The surface this binder covers lies on the FKBP-type PPIase domain of trigger factor from Nitratidesulfovibrio vulgaris. It combines phenylalanine-rich strands and a helix with loops that offer polar side chains and backbone. The binder is a nanobody of 117 residues. Every structure and outcome here is a computed prediction, and none comes from an experiment.

The target sequence is: GDVVVLDFAAFENGEPIEGVSAENFQLSLGEKQSLEDFENLVKTIPAGQEAEGPITFPDDFLNPDFAGKTVTMKVKVHAVKERRLP

The starting nanobody is: QVQLQESGGGLVQAGGSLRLSCKASGISLSYLHTTWYRQAPGKERELVALIQSDGNTDTVDSVKGRFTISRDNVQNTVYLEMNNLKPEDTAVYYCNAFSTRLFTSYWGQGTQVTVSS

A model of the two together, with the target as the first chain:
């Protein structure tokens, strides 16, 4: 799958959620490295653009602070790289 | 319990070098997106350098060629080697690691770097 270079930050009720953000993060699509909702949101964003959407954490999520929670994720995509296996 | 501890800061004259360390306990940095940030007085925290979970690195243009980020998986430590330091590099340097499994980041307490002219 493709590798996407992006910034993201999560919001709840219009307020940023401390610690749920990263810059120039590389996401490998289709490798189940992150939440399905997050990967689906990122897939809709062309390089150089940004968007936001809801991300729902599963009820059994490892971090109990987020289990069953829905947050708003803002994502800016910097680049999309084609992953090439050796 | 996850903890990040920065070290290696100090006072240095312009043109000098320092090596910062970010040592982790309770989690392995070899699987995390790890970033050095810095914050000068009165300024916003800014990204300086990063190393991805797969080992790919990047640095911002203002420090490119002067700063190098690296990771030692045996020591569970991420380093920032800073060469040819300038007064504008004066800041508190913070280590941040983001976990996709927990969907959260961890911060160290920071280490002060002061570069005198």
């Amino acid at each position: 799958g493709d590798v996407v270079v992006l910034d993201f930050a999560a919001f709840e009720n219009g307020e940023p959620i401390e610690g749920v953000s990263a810059e120039n993060f590389q996401l490998s699509l289709g490798e189940k490295q992150s939440l399905e909702d997050f990967e689906n949101l990122v897939k809709t964003i062309p390089a150089g653009q940004e968007a936001e959407g809801p991300i729902t954490f599963p009820d059994d999520f490892l971090n109990p602070d987020f289990a069953g929670k829905t947050v708003t994720m803002k994502v800016k995509v910097h680049a999309v790289k084609e992953r090439r296996l050796p | 319990q996850v903890q990040l501890q920065e070290s290696g800061g100090g006072l240095v004259q312009a043109g000098g070098s320092l090596r910062l360390s970010c040592k982790a306990s309770g989690i392995s940095l070899s699987y995390l997106h790890t970033t050095w940030y810095r914050q000068a007085p009165g300024k916003e925290r800014e990204l300086v350098a990063l190393i991805q979970s797969d080992g790919n690195t990047d640095t911002v243009d203002s420090v490119k060629g002067r700063f190098t980020i690296s990771r030692d998986n045996v020591q569970n430590t991420v380093y920032l080697e800073m060469n040819n330091l300038k007064p504008e590099d004066t800041a508190v340097y913070y280590c941040n690691a983001f976990s996709t499994r927990l969907f959260t980041s961890y911060w160290g307490q920071g280490t002060q770097v002061t570069v005198s002219s």

Numbering runs sequentially along each chain, without an antibody scheme. At the start, the binder's CDR3 reaches the target's hydrophobic residues and the loops around G19 and N63, while CDR1, CDR2 and the framework line the target's stretch from E23 to Q26. Each variant is built on, and compared with, the best design so far, which we call the working design.

We begin with Q52T in CDR2, where the glutamine hydrogen-bonds to the backbone of target N24 and rests against Q26. The mutation is predicted to boost binding, and it enters the working design. Threonine keeps the Q26 contact, although the N24 bond goes, as does one from binder H33 to the target's E23 backbone. A compact polar side chain may fit here at less cost than a long, flexible one.

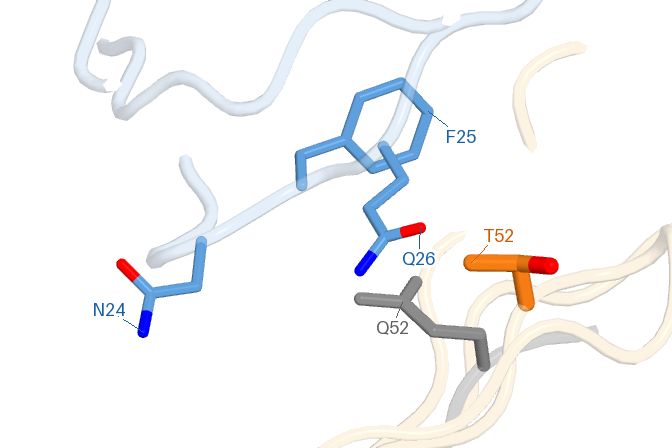
Q52T beside target N24, F25 and Q26, with the old side chain gray, the new one orange and the target's residues blue. Dashes in these pictures mark polar contacts in a single prediction; the text counts only contacts that most of the models share.

T52L replaces that threonine, which touches target Q26, with leucine. The predicted effect is strongly negative. Leucine still meets Q26, so the contacts explain little, but a purely hydrophobic group may be a poor neighbor for this polar residue.

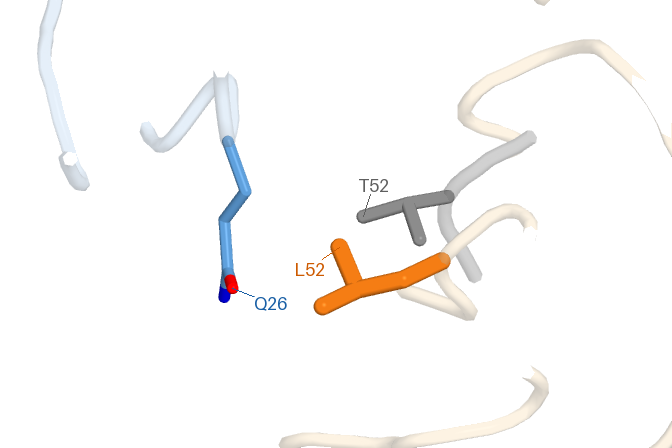
T52L next to target Q26.

T52Y puts an aromatic ring in place of the same threonine beside target Q26. This variant is predicted to bind worse, so threonine stays. Tyrosine hydrogen-bonds to Q26, but binder L50 loses target N24, and binder T100 loses its bond to the Q33 backbone. The ring's bulk may unsettle other parts of the interface.

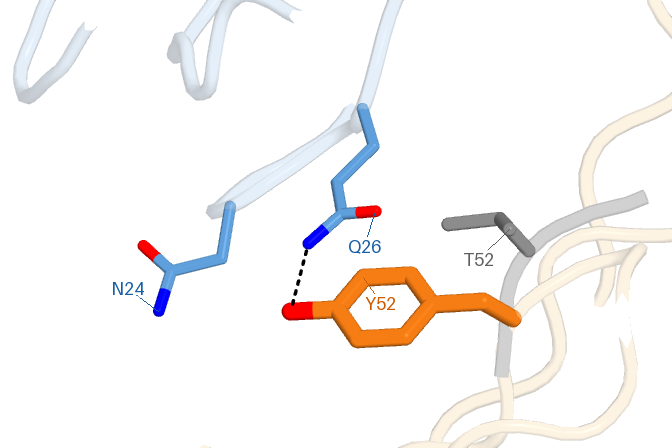
T52Y with target N24 and Q26.

In CDR3, we have T100H+S105Y. The threonine touches target F25 and S34 and bonds to the Q33 backbone, while the serine lies against G19 and hydrogen-bonds to its backbone. The result is a large predicted loss. The variant cannot be placed reliably on the target, and either new ring could be crowding the loop.

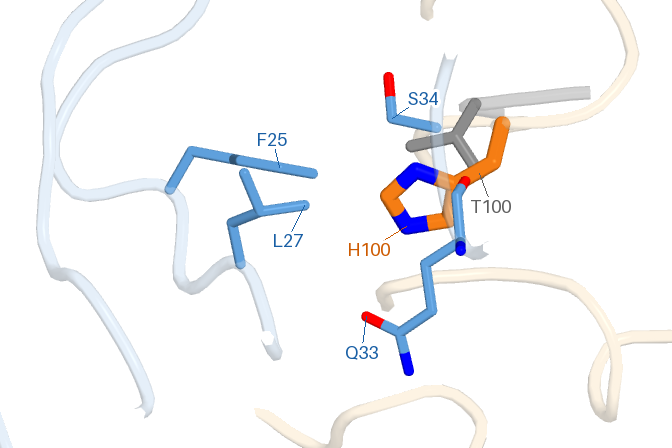
T100H among target F25, L27, Q33 and S34.

H33Y+T104K changes a CDR1 histidine that leans on target F25 and a CDR3 threonine that only grazes G19 and N63. Together they are predicted to diminish binding. Tyrosine keeps F25 and bonds to the target backbone at E23, N24 and F25, while lysine remains peripheral. Those bonds may not repay the cost of shedding water, though the lysine could also be responsible.

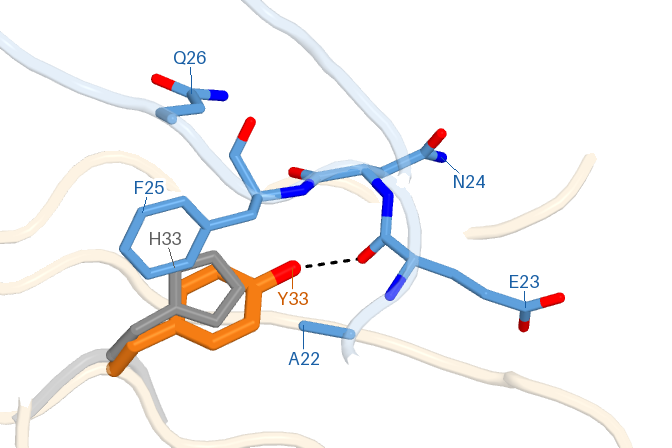
H33Y along the target stretch from A22 to Q26.

F98M+F103I exchanges two CDR3 phenylalanines. Binder F98 lies against target F8 and F25, and binder F103 sits in a pocket of V20, L35, F38, F57, F61 and M73. The variant is predicted to bind far more weakly. No dependable model of the complex emerges. Both replacements are hydrophobic, which suggests that ring shape or volume matters at one or both sites.

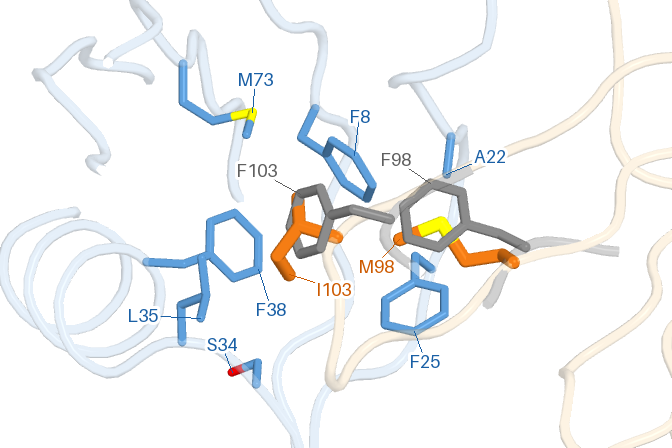
F98M+F103I with target residues including F8, F25, L35, F38 and M73.

R101V+F103P alters the same pocket-filling phenylalanine, along with a binder arginine that just brushes target F61 and L62. Here the predicted effect is sharply negative, and the binding arrangement becomes uncertain. Proline would leave much of the pocket empty and constrain the loop, a plausible cause, although the valine's share is unknown.

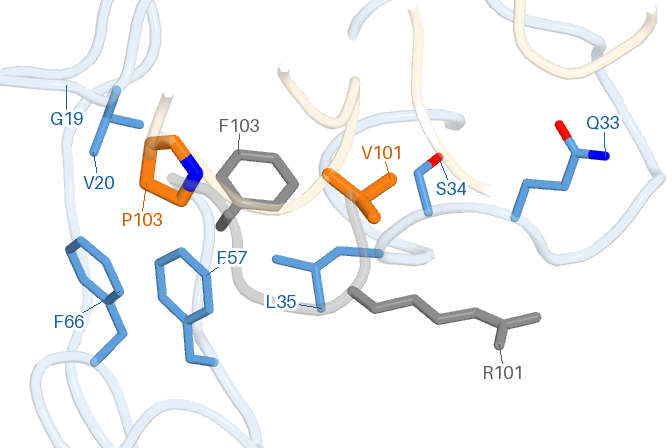
R101V+F103P laid onto the earlier design's pose, near target V20, L35, F57 and F66.

Now consider L50F+L102I. The CDR2 leucine touches target N24, and the CDR3 leucine touches L62 and N63, with a bond from its own backbone to N63. This pair is predicted to bind worse. Phenylalanine keeps N24, isoleucine keeps both N63 interactions but gives up L62, and binder H33 regains its bond to the E23 backbone. Either extra bulk at 50 or shorter reach at 102 could be the cost.

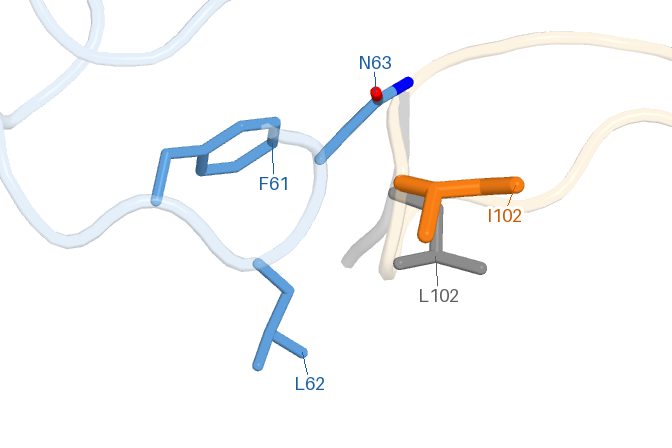
L102I beside target F61, L62 and N63.

D54Q+F98I replaces a CDR2 aspartate that hydrogen-bonds to target S28 and the phenylalanine that meets F8 and F25. The mutations are predicted to diminish binding greatly. With no trustworthy placement to inspect, we cannot separate the loss of the aspartate from the loss of the ring.

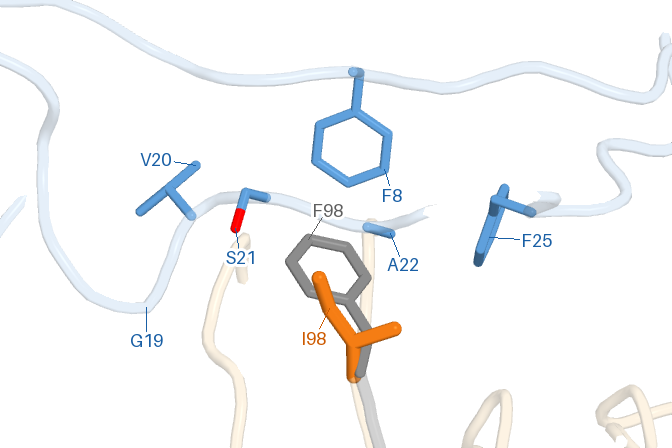
F98I with target F8, F25 and the loop from G19 to A22.

L102V shortens the binder leucine that reaches target L62 and N63. Predicted binding is essentially unchanged, and the working design keeps leucine. Valine preserves the N63 contact and backbone bond, loses L62, and again lets H33 bond to the target's E23 backbone. The L62 contact therefore looks dispensable, which casts suspicion on L50F in the earlier pair without proving it responsible.

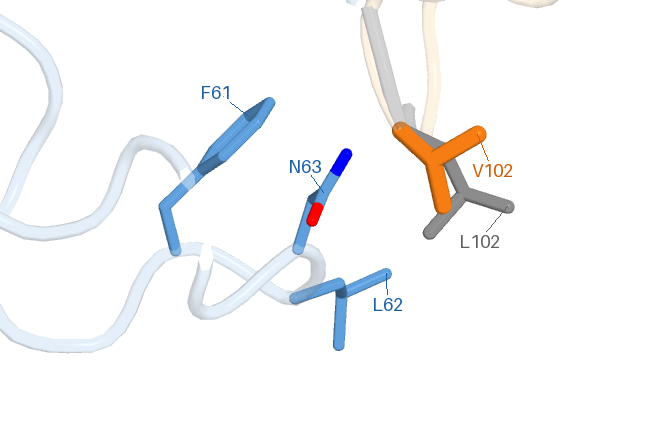
L102V beside target F61, L62 and N63.

L50K brings a charge to the binder position where leucine rests on target N24. The outcome is a steep predicted loss. Lysine keeps that contact and adds a hydrogen bond to the N24 backbone. Partly burying a charged group probably costs more than the bond returns.

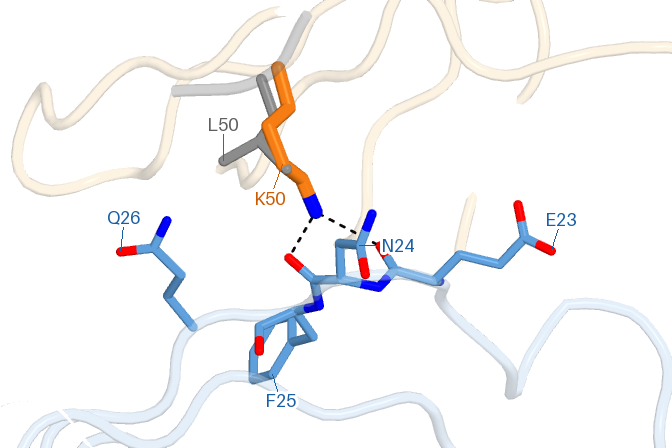
L50K facing target E23, N24, F25 and Q26.

S105N changes the CDR3 serine that touches target G19 and bonds to its backbone. The predicted effect is neutral, and serine is retained. Asparagine preserves the G19 interactions, including the backbone-to-backbone bond, and adds a bond to the S21 backbone. That addition may do little more than replace a bond to water.

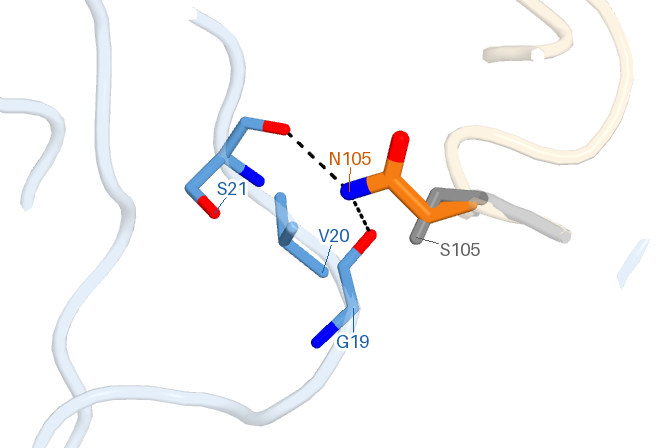
S105N at target G19, V20 and S21.

F98L changes only the binder phenylalanine that lies against target F8 and F25. This variant is predicted to bind much worse. Leucine still touches both rings, but its neighbors adjust: binder T100 and F103 now reach F8, and F103 loses target F61. A flat aromatic side chain at 98 seems to hold CDR3 in a way that leucine cannot.

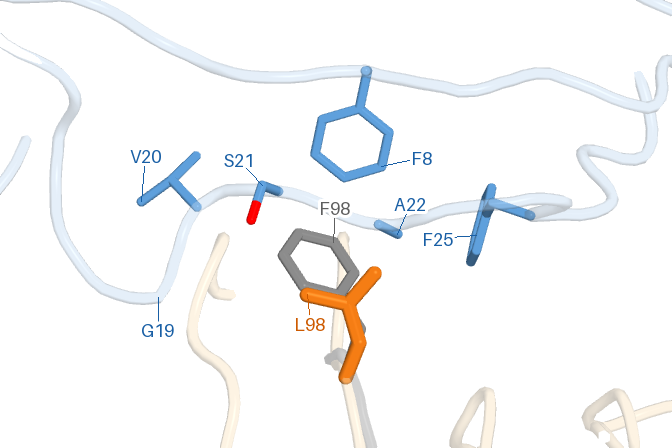
F98L with target F8, F25 and residues G19 to A22.

L102M+F103W changes the leucine beside target L62 and N63 together with the phenylalanine in the hydrophobic pocket. The variant is predicted to bind more tightly and becomes the working design. Methionine keeps the leucine's interactions, while tryptophan keeps all the pocket contacts and extends to target F8. Binder H33 also recovers its bond to the E23 backbone. Fuller occupation of the pocket is an attractive explanation, but the gain belongs to the pair.

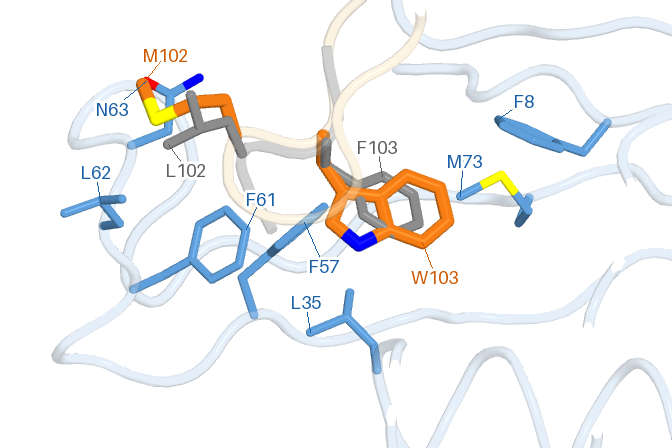
L102M+F103W among target F8, L35, F57, F61, L62, N63 and M73.

On this background comes F98M alone, at a phenylalanine that now touches target F8 and V20. The predicted effect is heavily negative. Methionine contacts F8 and F25, and the bond from binder H33 to the E23 backbone disappears. As with leucine, reaching the target's rings is apparently no substitute for bringing a ring to them.

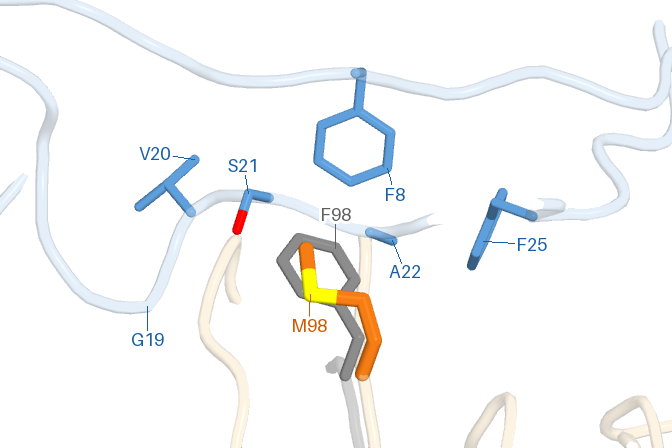
F98M near target F8, V20, A22 and F25.

H33F+T100M involves two binder residues that touch target F25, the histidine also bonding to the E23 backbone. We get a predicted gain, and both mutations join the working design. Phenylalanine gives up that bond and lies against N24 and F25, methionine spans F25 and S34, and binder F98 returns to F25. More hydrophobic cover around this target ring may be the benefit, though neither mutation is tested alone.

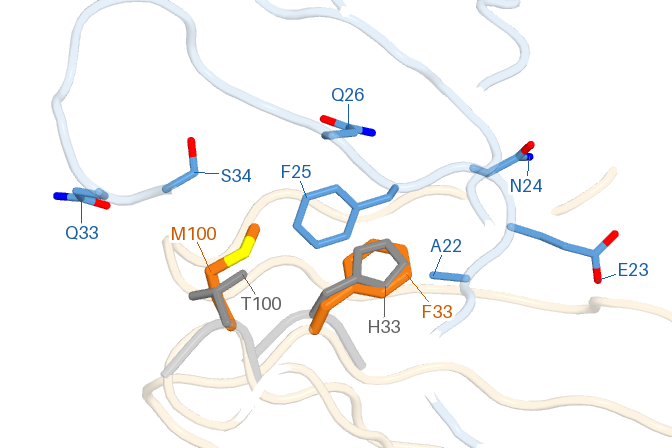
H33F+T100M around target N24, F25, Q33 and S34.

F98M+M102T replaces the phenylalanine against target F8 and F25 and the methionine against L62 and N63. This combination is predicted to bind far worse. The new methionine keeps only F8, and threonine keeps only the backbone bond to N63. Binder M100 leaves S34 and picks up F8 and F38, while binder T104 bonds to N63. The loss fits the earlier behavior of F98M, although threonine may add to it.

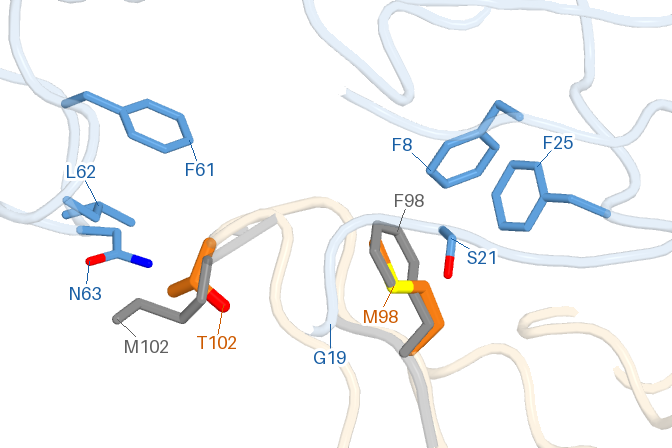
F98M+M102T with target F8, F25, F61, L62 and N63.

S105N returns on the current working design, whose serine still touches and bonds to target G19. This time it is predicted to diminish binding, so serine remains. Asparagine again holds G19 and adds the S21 backbone bond. The contacts do not explain the difference, but a mutation's effect can depend on its background.

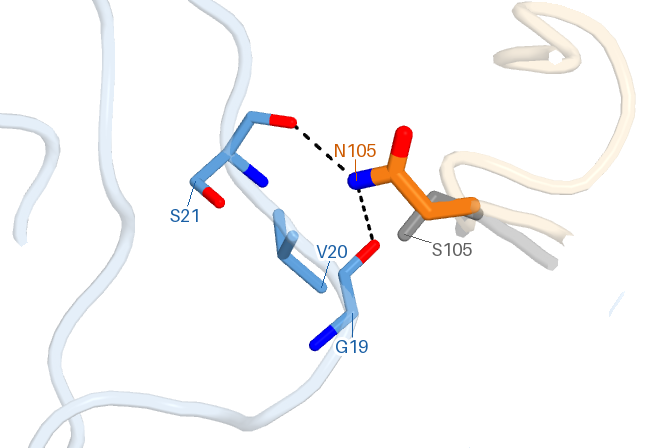
S105N alongside target G19, V20 and S21.

M102F+W103R changes the methionine at target L62 and N63 and the tryptophan that occupies the pocket and reaches F8. The variant is predicted to bind much more weakly, and it yields no reliable arrangement on the target. Arginine would put a charge among hydrophobic side chains, which is the likelier problem, though the phenylalanine may contribute.

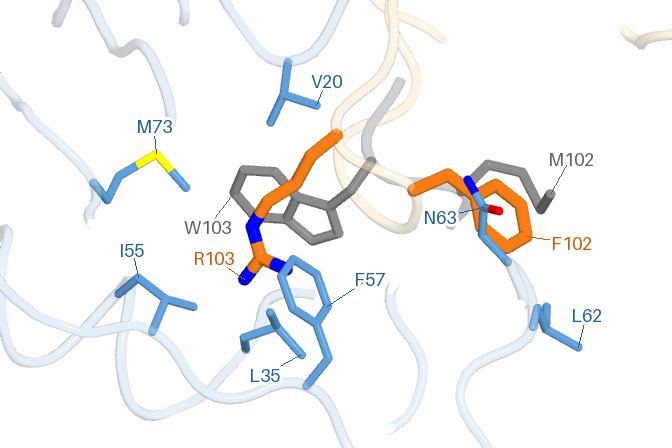
M102F+W103R laid onto the earlier design's pose, near target V20, L35, F57, L62, N63 and M73.

The best design overall thus carries H33F+Q52T+T100M+L102M+F103W. It is predicted to bind far better than the starting nanobody, and its interface is modelled with confidence.

Its sequence is: QVQLQESGGGLVQAGGSLRLSCKASGISLSYLFTTWYRQAPGKERELVALITSDGNTDTVDSVKGRFTISRDNVQNTVYLEMNNLKPEDTAVYYCNAFSMRMWTSYWGQGTQVTVSS

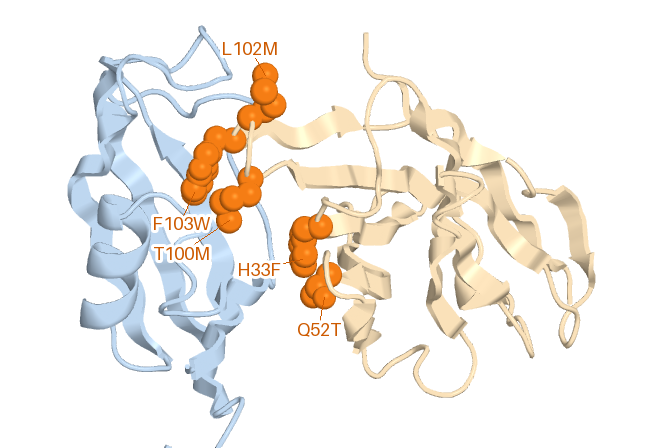
The whole final complex, with the target pale blue, the binder pale orange and the side chains that differ from the start as orange spheres.

So what does this target want? The predictions favor two aromatic anchors in CDR3. Binder position 98 needs phenylalanine against target F8 and F25, since leucine and methionine each bring large predicted losses. Position 103 suits a large ring in the pocket of V20, L35, F38, F57, F61 and M73, with tryptophan, introduced alongside M102, also reaching F8. Around target F25, the favored pairing is phenylalanine at 33 with methionine at 100.

At the edges, the predictions favor a small polar threonine at 52 beside target Q26, leucine at 50 against N24, and serine at 105 along G19. Position 102 accepts several aliphatic side chains, with its backbone bonding to target N63. Framework Y37 and L47 meet target E23 in the final design, but no variant tests them.

The predictions argue against giving up either aromatic anchor, placing leucine or tyrosine at 52, and putting a positive charge at 50 or, probably, in the pocket. They also warn against choosing a residue just because it adds a hydrogen bond. On this surface, predicted binding appears to depend more on well-fitted hydrophobic side chains with compact neighbors at the rim.